# Replacing residues in a minibinder against the lipoprotein GldH

The target here is GldH, a bacterial lipoprotein named for its role in gliding motility. The binder is a 63-residue minibinder built from three helices joined by loops. Every structure and every outcome below was computed, not measured, so read each statement about binding as a model's prediction.

Target sequence: MKRLIRYILLVNLITINFGCSPEKGYTFYKSVSNEGLGFNPLIFKVPEGIVNSSKKNIFLRLRNNNEYPYSNIFLLASLRSGEDKIYDDTLEYAMASADGTWLGSGFNEIKESKLWWKGGVILPNEKPLIIEVSQAVRNNGEEKGVSKLKGIISVGISIEDQ

Starting binder sequence: MKEELFELIDEHFDEFKAIFKERYDLDGVLFSVGQFKQWISSLDNFEELAEYMLEQFQELLNQ

In silico complex, binder last:
């Protein structure tokens, strides 16, 4: 009797997971070529189905391997509604601790990082929302950016209910 | 209150980071101390959050 009840509960849980849309979150990654992450922005269209009156947290996401040569990363991130930029930020994140250990998660050579960008925001819903992400990494003391960031495998965004 | 909180955050970032991550369920999320200050000060509930974090920090000190 207890095994049958647990089986029914597990089936209902599986059915709920398959029969309902994923709760509250949107995550999407774009792959980076083997040549590295260049200067051109990666463009993410925000699906209309996730834009509502609830407060959102917006994250940037990275996957890197051991070819990434820096302990930090600088990103440019913008959100626009149609042509209007709502957010336009320069962001710095540590990628490794002082001893060189990657801060991202993973059991293999690819590490995944979830990077805070915006919290507690209500997204406008009158025009298409576009997020653009680009890198702004410079070598120490140089004004020119690094034209190809080796070791970045993919860049993504997450939008989650607060 | 803001200047006092930010001085404490500079001195005790690991503690405040942990308090903040637990409240917002942000385990595994990366941010710098500068991003932390900028983000929390922009929140509508900044004063409520500041009081919460100071209370939690004081509880840690009393352990």
């Amino acid at each position: 009797m207890k095994r049958l009840i647990r089986y029914i509960l597990l089936v209902n849980l599986i059915t709920i997971n398959f029969g309902c849309s994923p709760e509250k979150g949107y995550t999407f990654y774009k792959s980076v070529s083997n040549e590295g992450l260049g200067f051109n922005p990666l463009i993410f269209k925000v699906p209309e189905g996730i834009v509502n009156s609830s407060k959102k947290n917006i994250f940037l996401r990275l996957r890197n391997n051991n070819e990434y040569p820096y302990s930090n990363i600088f990103l440019l991130a913008s959100l626009r509604s149609g042509e209007d930029k709502i957010y336009d930020d320069t962001l710095e994140y540590a990628m490794a601790s002082a001893d060189g250990t990657w801060l991202g998660s993973g059991f293999n050579e690819i590490k995944e990082s979830k990077l805070w960008w915006k919290g507690g925001v209500i997204l406008p819903n009158e025009k298409p929302l576009i997020i653009e992400v680009s890198q702004a990494v410079r070598n120490n003391g140089e004004e020119k950016g690094v034209s190809k960031l080796k070791g970045i495998i993919s860049v993504g965004i997450s939008i989650e209910d607060q | 209150m803001k200047e006092e909180l930010f001085e404490l955050i500079d001195e005790h970032f690991d503690e405040f980071k942990a308090i903040f991550k637990e409240r917002y369920d942000l385990d595994g999320v990366l941010f710098s101390v500068g991003q932390f200050k900028q983000w929390i000060s922009s929140l509508d509930n900044f004063e409520e959050l500041a009081e919460y974090m100071l209370e939690q920090f004081q509880e840690l000190l009393n352990q």

The starting design folded as a small helical bundle, but the modelling could not settle on where it sat against GldH. No contact could therefore be assigned to any of its residues at the outset. The candidates follow in order, each compared with the reference, meaning the best design up to that point.

1. The first candidate was L26F, in the loop between helices 2 and 3. With the binder's placement unsettled, L26 had no reliable contact to lose. The candidate ranked worse than the starting design, which stayed the reference. F26 brought no trustworthy placement either, so the contacts don't explain the drop. All that can be said is that a larger, aromatic side chain did not help here.

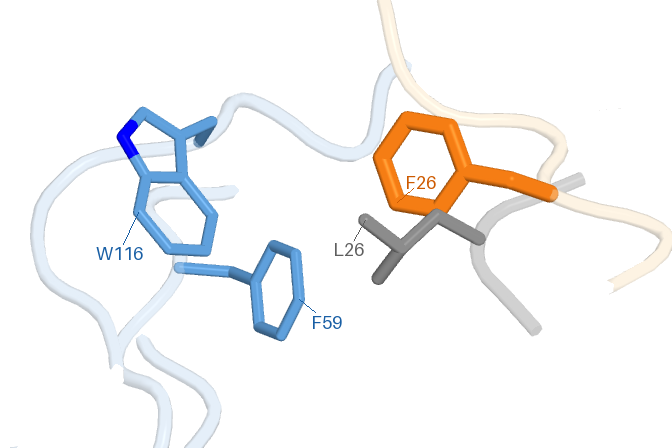
Close-up of L26F, with the old side chain in gray, the new one in orange and target residues F59 and W116 in blue. Each close-up shows one of several predicted models, with close polar atoms joined by dashes; the discussion ignores those that don't recur across predictions.

2. Next came Q35F, near the start of helix 3. It exchanged a polar side chain for a greasy aromatic one, and Q35 had no dependable contact on record at this stage. The replacement was disfavored by the calculation, and the reference did not change. F35 still left the binder without a convincing position on GldH, so there was no contact-level reason to give.

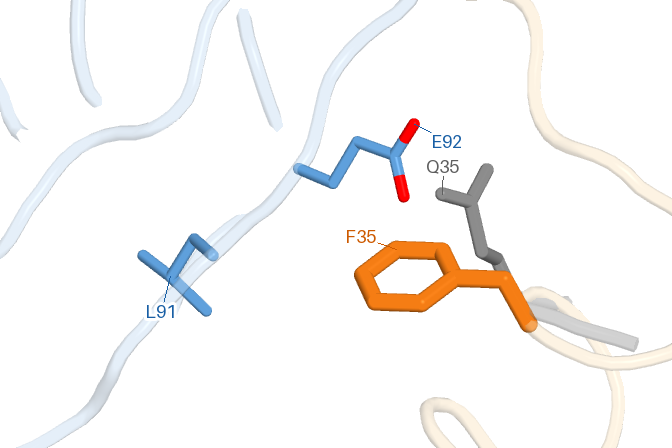
Close-up of Q35F, with the old binder laid onto the new pose and target residues L91 and E92 drawn.

3. This candidate paired L30F, in the loop before helix 3, with L43K, in the loop just after it. Neither leucine had an assignable contact. Predicted binding was weaker for the pair, and the starting design was kept. The new phenylalanine and lysine could not be placed reliably against the target, and with two replacements made together the loss can't be pinned on either.

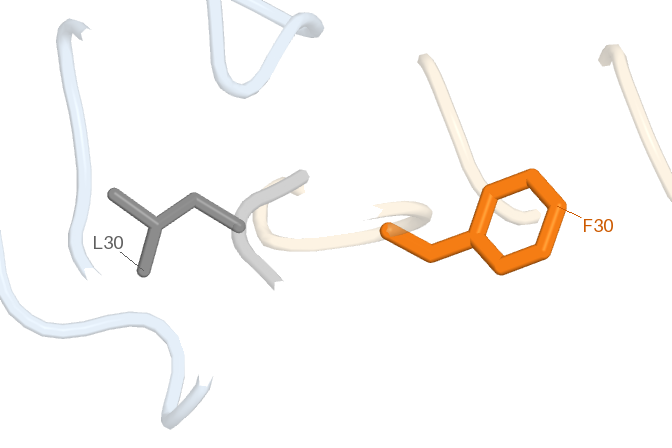
Close-up of L30F, with the old binder laid onto the new pose and no target residue close enough to be drawn.

4. Q38E altered the middle of helix 3, turning a neutral amide into a negatively charged carboxylate of nearly the same size. Q38 had no reliable contact beforehand. The candidate was expected to be a far stronger binder and became the new reference. The model now placed the binder with confidence: E38 formed a salt bridge with target K118 and rested against target W116. Since size hardly changed, the likely reason is charge, a negative group meeting a lysine.

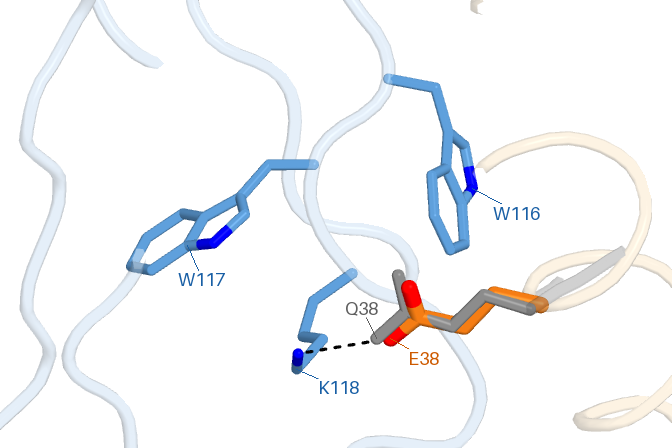
Close-up of Q38E, with the old binder laid onto the new pose and target residues W116, W117 and K118 drawn.

5. W39F came next, one residue along helix 3. In the reference, W39 lay against target W116. The replacement was expected to hurt, and W39 was retained. F39 still touched W116, and binder F31 picked up a contact with the same tryptophan, so the contact list alone doesn't account for the loss. One plausible reading is that phenylalanine, being smaller, covered less of the surface.

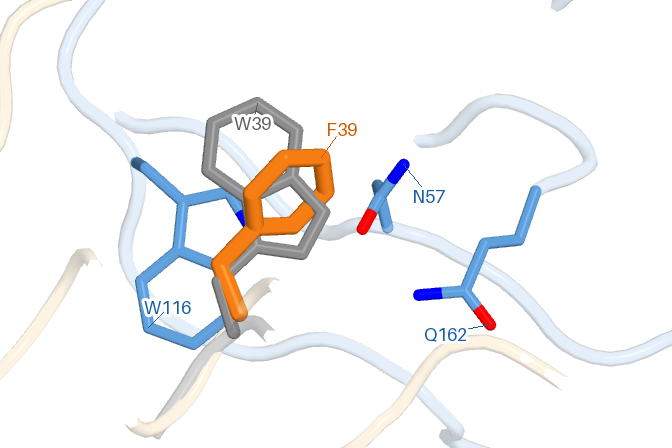
Close-up of W39F, with target residues N57, W116 and Q162 drawn.

6. E38V returned to the position of the salt bridge, replacing the glutamate that paired with target K118 and touched W116 with a short, uncharged side chain. The candidate ranked far worse, so E38 remained. The confident placement disappeared along with the charge. Valine can't pair with a lysine, which probably explains much of the fall.

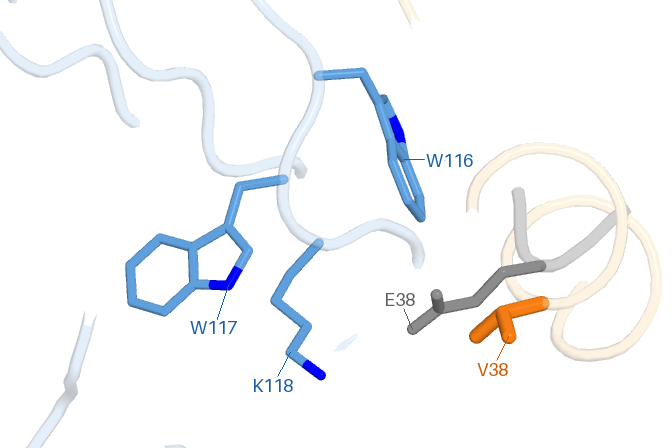
Close-up of E38V, with target residues W116, W117 and K118 drawn.

7. L26N revisited the loop between helices 2 and 3, this time with a small polar side chain. L26 had no lasting contact with GldH in the reference. Predicted binding was essentially unchanged, and the reference kept its leucine. N26 found no lasting partner either, which fits the flat result.

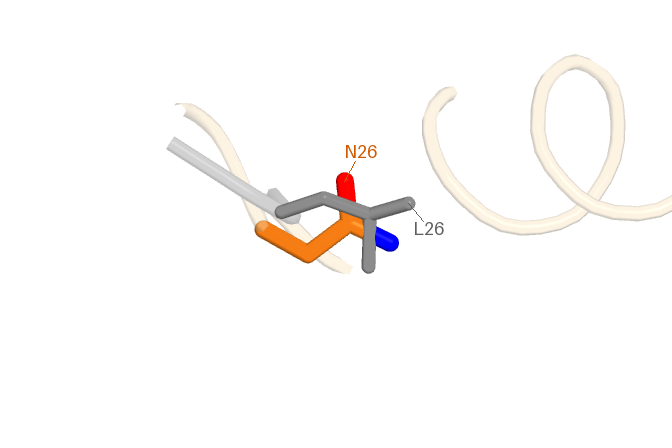
Close-up of L26N, with no target residue close enough to be drawn.

8. Q35H/W39F/L43Y changed three positions in and just after helix 3. Q35 hydrogen-bonded to target Y93 and to the backbone of target W116, and rested against both residues. W39 covered W116, and L43 touched target Q162. The combination was strongly disfavored by the calculation, and the reference stood. None of the three new side chains had a dependable contact. W39F had already ranked worse alone, but the much larger drop here can't be divided among the three.

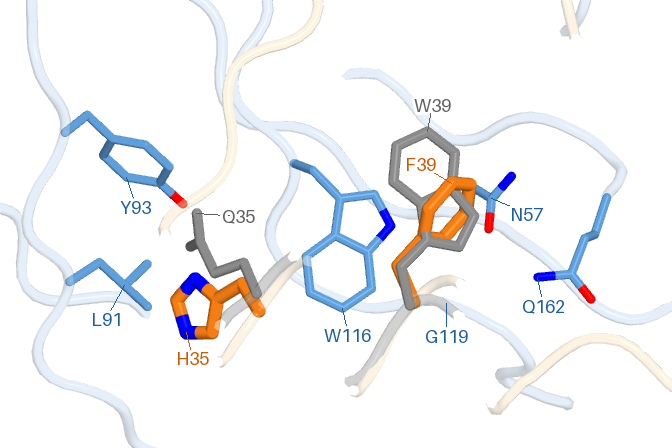
Close-up of Q35H and W39F, with target residues N57, L91, Y93, W116, G119 and Q162 drawn.

9. L30I/L43Y touched the two loops flanking helix 3. L30 lay against target L103 and L115, while its backbone hydrogen-bonded with the backbones of target K114 and W116. L43 touched Q162. Predicted binding was stronger, and this pair became the new reference. I30 kept the backbone pairing and L115 but let go of L103, and Y43 still covered Q162. Elsewhere, W39 gained a hydrogen bond to target N57 and contacts with N57 and F59, while Q35 lost its packing on Y93 and S42 its contact with G119. The wider reach of W39 may be what helped, though the two replacements can't be separated.

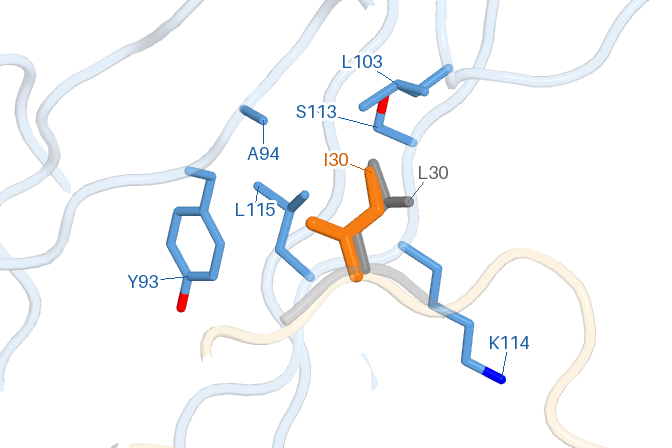
Close-up of L30I, with target residues Y93, A94, L103, S113, K114 and L115 drawn.

10. V29A/W39Y/Y43K combined three changes. V29, in the loop before helix 3, touched target F59 and K114. W39 hydrogen-bonded to N57 and covered N57, F59 and W116, and Y43 sat on Q162. The candidate was expected to be a far weaker binder, and the reference was unchanged. A29 kept only F59, Y39 kept only W116, and K43 had no lasting contact. F31 gained W116, but S42 lost its backbone hydrogen bond to target K55, and binder D27 ended up near the like-charged E160. Lost contact area is a reasonable explanation for the set as a whole, not for any one member.

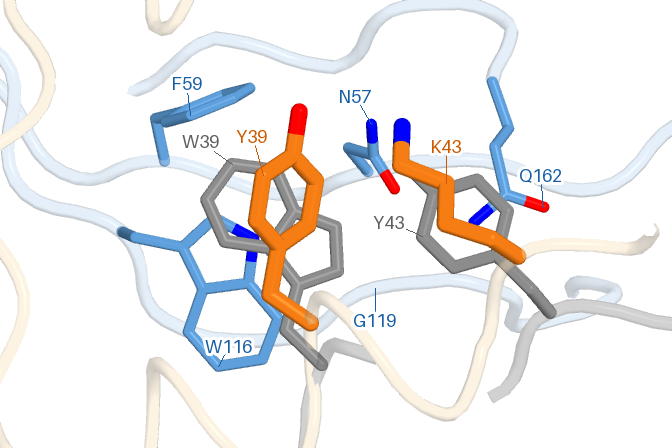
Close-up of W39Y and Y43K, with target residues N57, F59, W116, G119 and Q162 drawn.

11. S42Y/D44Y put two bulky aromatics at the end of helix 3 and in the loop after it. S42 hydrogen-bonded to K55 through its backbone and also to Q162, while D44 formed a salt bridge with K55. Predicted binding was far weaker, so both original residues stayed. The binder's placement was no longer reliable. Tyrosine carries no negative charge to pair with K55, and its bulk may not have suited position 42, but the two effects were not tested apart.

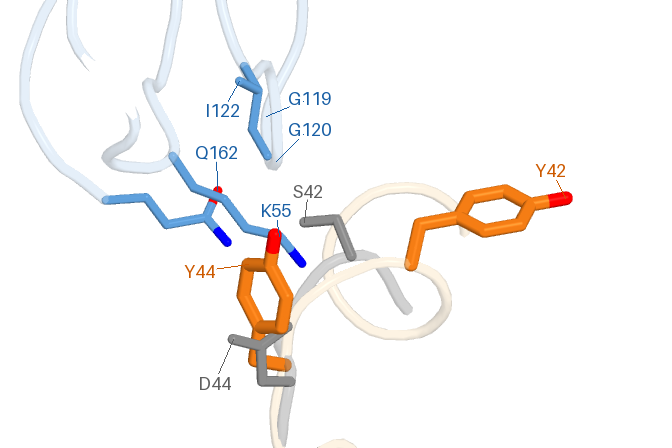
Close-up of D44Y and S42Y, with the variant laid onto the earlier design's pose and target residues K55, G119, G120, I122 and Q162 drawn.

12. I30F/Q35Y enlarged two side chains around the start of helix 3. I30 touched L115 and paired backbone to backbone with K114 and W116. Q35 hydrogen-bonded to Y93 and to the backbone of W116, and lay against W116. The calculation ranked the pair far worse, and the reference was not replaced. Neither aromatic had a trustworthy contact afterwards. Added bulk where smaller side chains had fitted is a likely cause, shared between the two positions.

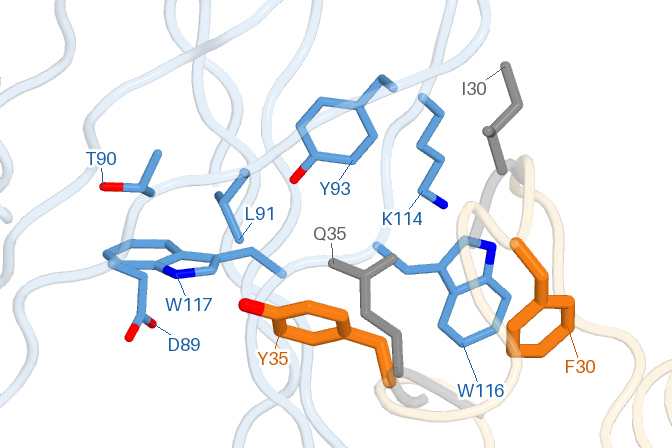
Close-up of I30F and Q35Y, with target residues D89, T90, L91, Y93, K114, W116 and W117 drawn.

13. K21L/Y24V/L26N changed two residues in helix 2 and one in the loop after it. None of the three had a lasting contact with GldH in the reference. The trio was favored by the calculation and became the new reference. N26 now touched target F59 and hydrogen-bonded to K114 and E160, V24 came only marginally near target K24, and L21 stayed clear of the target. D25 gained a backbone hydrogen bond to K24, V29 reached W116 and I30 reached Y93, though S42 lost its backbone bond to K55. The polar partners of N26 are an attractive explanation, but L26N alone had earlier made no difference in a different background, so credit belongs to the combination.

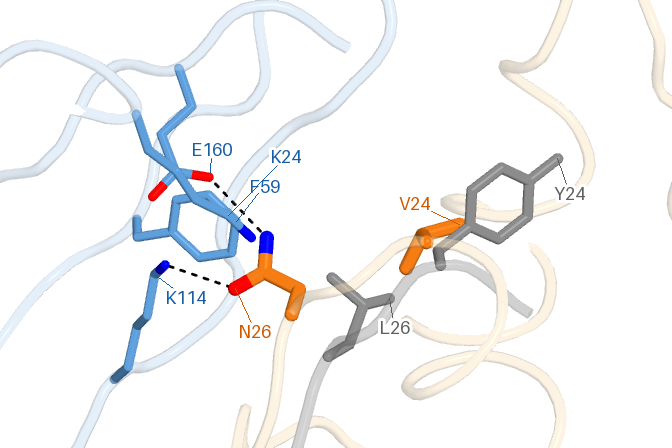
Close-up of L26N and Y24V, with target residues K24, F59, K114 and E160 drawn.

14. E38M tried a long, flexible but uncharged side chain in place of the glutamate that bridged to K118 and lay against W116. The replacement was expected to hurt badly, and E38 was kept. The confident placement was lost again. Methionine offers length and greasy surface but no charge, so the negative charge appears to be what mattered.

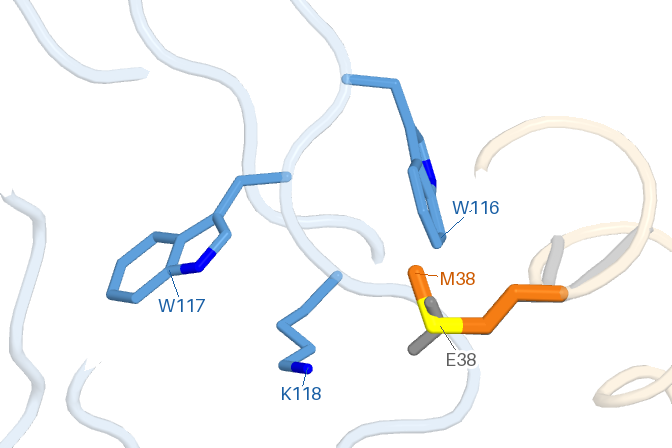
Close-up of E38M, with the variant laid onto the earlier design's pose and target residues W116, W117 and K118 drawn.

15. E7K/D25G/W39F spread its changes over helix 1, the loop after helix 2 and helix 3. E7 had no lasting contact, D25 hydrogen-bonded to K24 through its backbone, and W39 bonded to N57 and covered N57, F59 and W116. The candidate ranked far worse, leaving the reference in place. G25 kept its backbone bond, and K7 touched nothing lasting. F39 lost F59 and the hydrogen bond to N57, Q35 lost its hydrogen bonds, and E38 lost its salt bridge. Phenylalanine can't hydrogen-bond through its side chain, which fits part of the loss, but the three replacements were not separated.

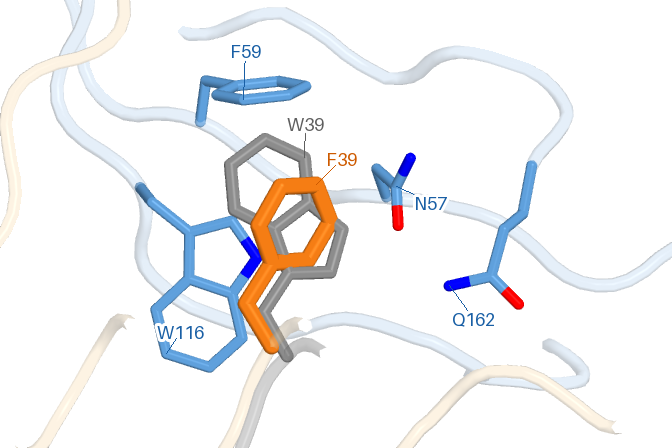
Close-up of W39F, with target residues N57, F59, W116 and Q162 drawn.

16. E38A/W39K/Y43I changed three contact residues at once: E38, paired with K118 and resting on W116; W39, on N57, F59 and W116; and Y43, on Q162. Predicted binding was much weaker, and the reference held. No reliable contact remained for any of the three. Removing a negative charge near K118 and a large aromatic beside W116 probably both contributed, in unknown proportions.

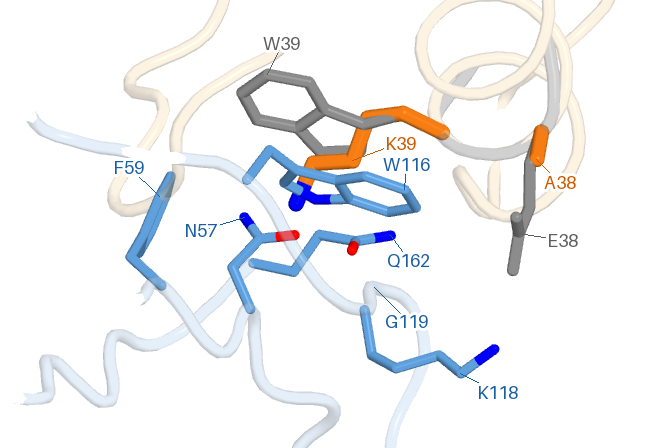
Close-up of W39K and E38A, with the variant laid onto the earlier design's pose and target residues N57, F59, W116, K118, G119 and Q162 drawn.

The best design overall was therefore the one from candidate 13, carrying K21L, Y24V, L26N, L30I, Q38E and L43Y relative to the start. It ranked far better than the starting design, with a confidently predicted interface.

Final binder sequence: MKEELFELIDEHFDEFKAIFLERVDNDGVIFSVGQFKEWISSYDNFEELAEYMLEQFQELLNQ

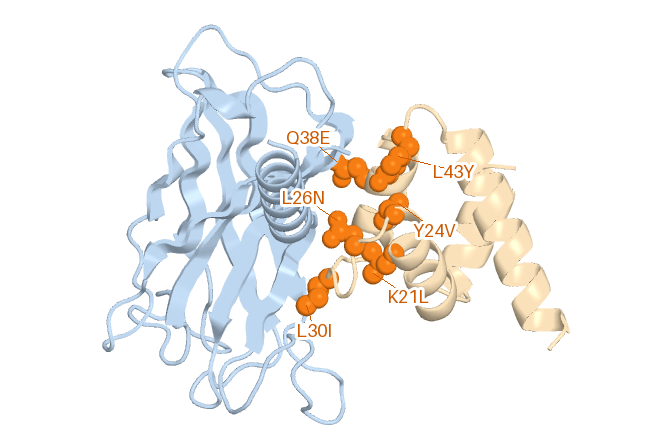
The whole final complex, with the target in pale blue, the binder in pale orange and the side chains that differ from the start shown as orange spheres.

What does this target want from a binder? The predictions favor helix 3 and its flanking loops laid over the target strand running from K114 to G119, with N57, F59 and Y93 alongside. Position 38 gives the clearest lesson: it needs a negative charge facing K118, since valine and methionine each failed there alone, and alanine failed within a group. Position 39 favors tryptophan. Phenylalanine was worse alone, and tyrosine and lysine appeared only in losing combinations.

Position 35 looks best as glutamine, which can hydrogen-bond to Y93 and the W116 backbone. Phenylalanine ranked worse there before the binder had a settled placement, while histidine and tyrosine were tested only in groups. At position 30, isoleucine came in with a gain and phenylalanine only with losses, so a compact greasy side chain seems the safer choice. Asparagine at 26 is promising in the final background, and phenylalanine there was disfavored in the starting one.

The evidence is softer around the edges. Tyrosine at 43 covers Q162 in the best design, but it also appeared in a losing group, and lysine and isoleucine were never tried there alone. Keeping S42 small and D44 negative, near K55, is sensible but rests on one paired test. Above all, the predictions advise against giving up the charge at 38 or trimming the tryptophan at 39.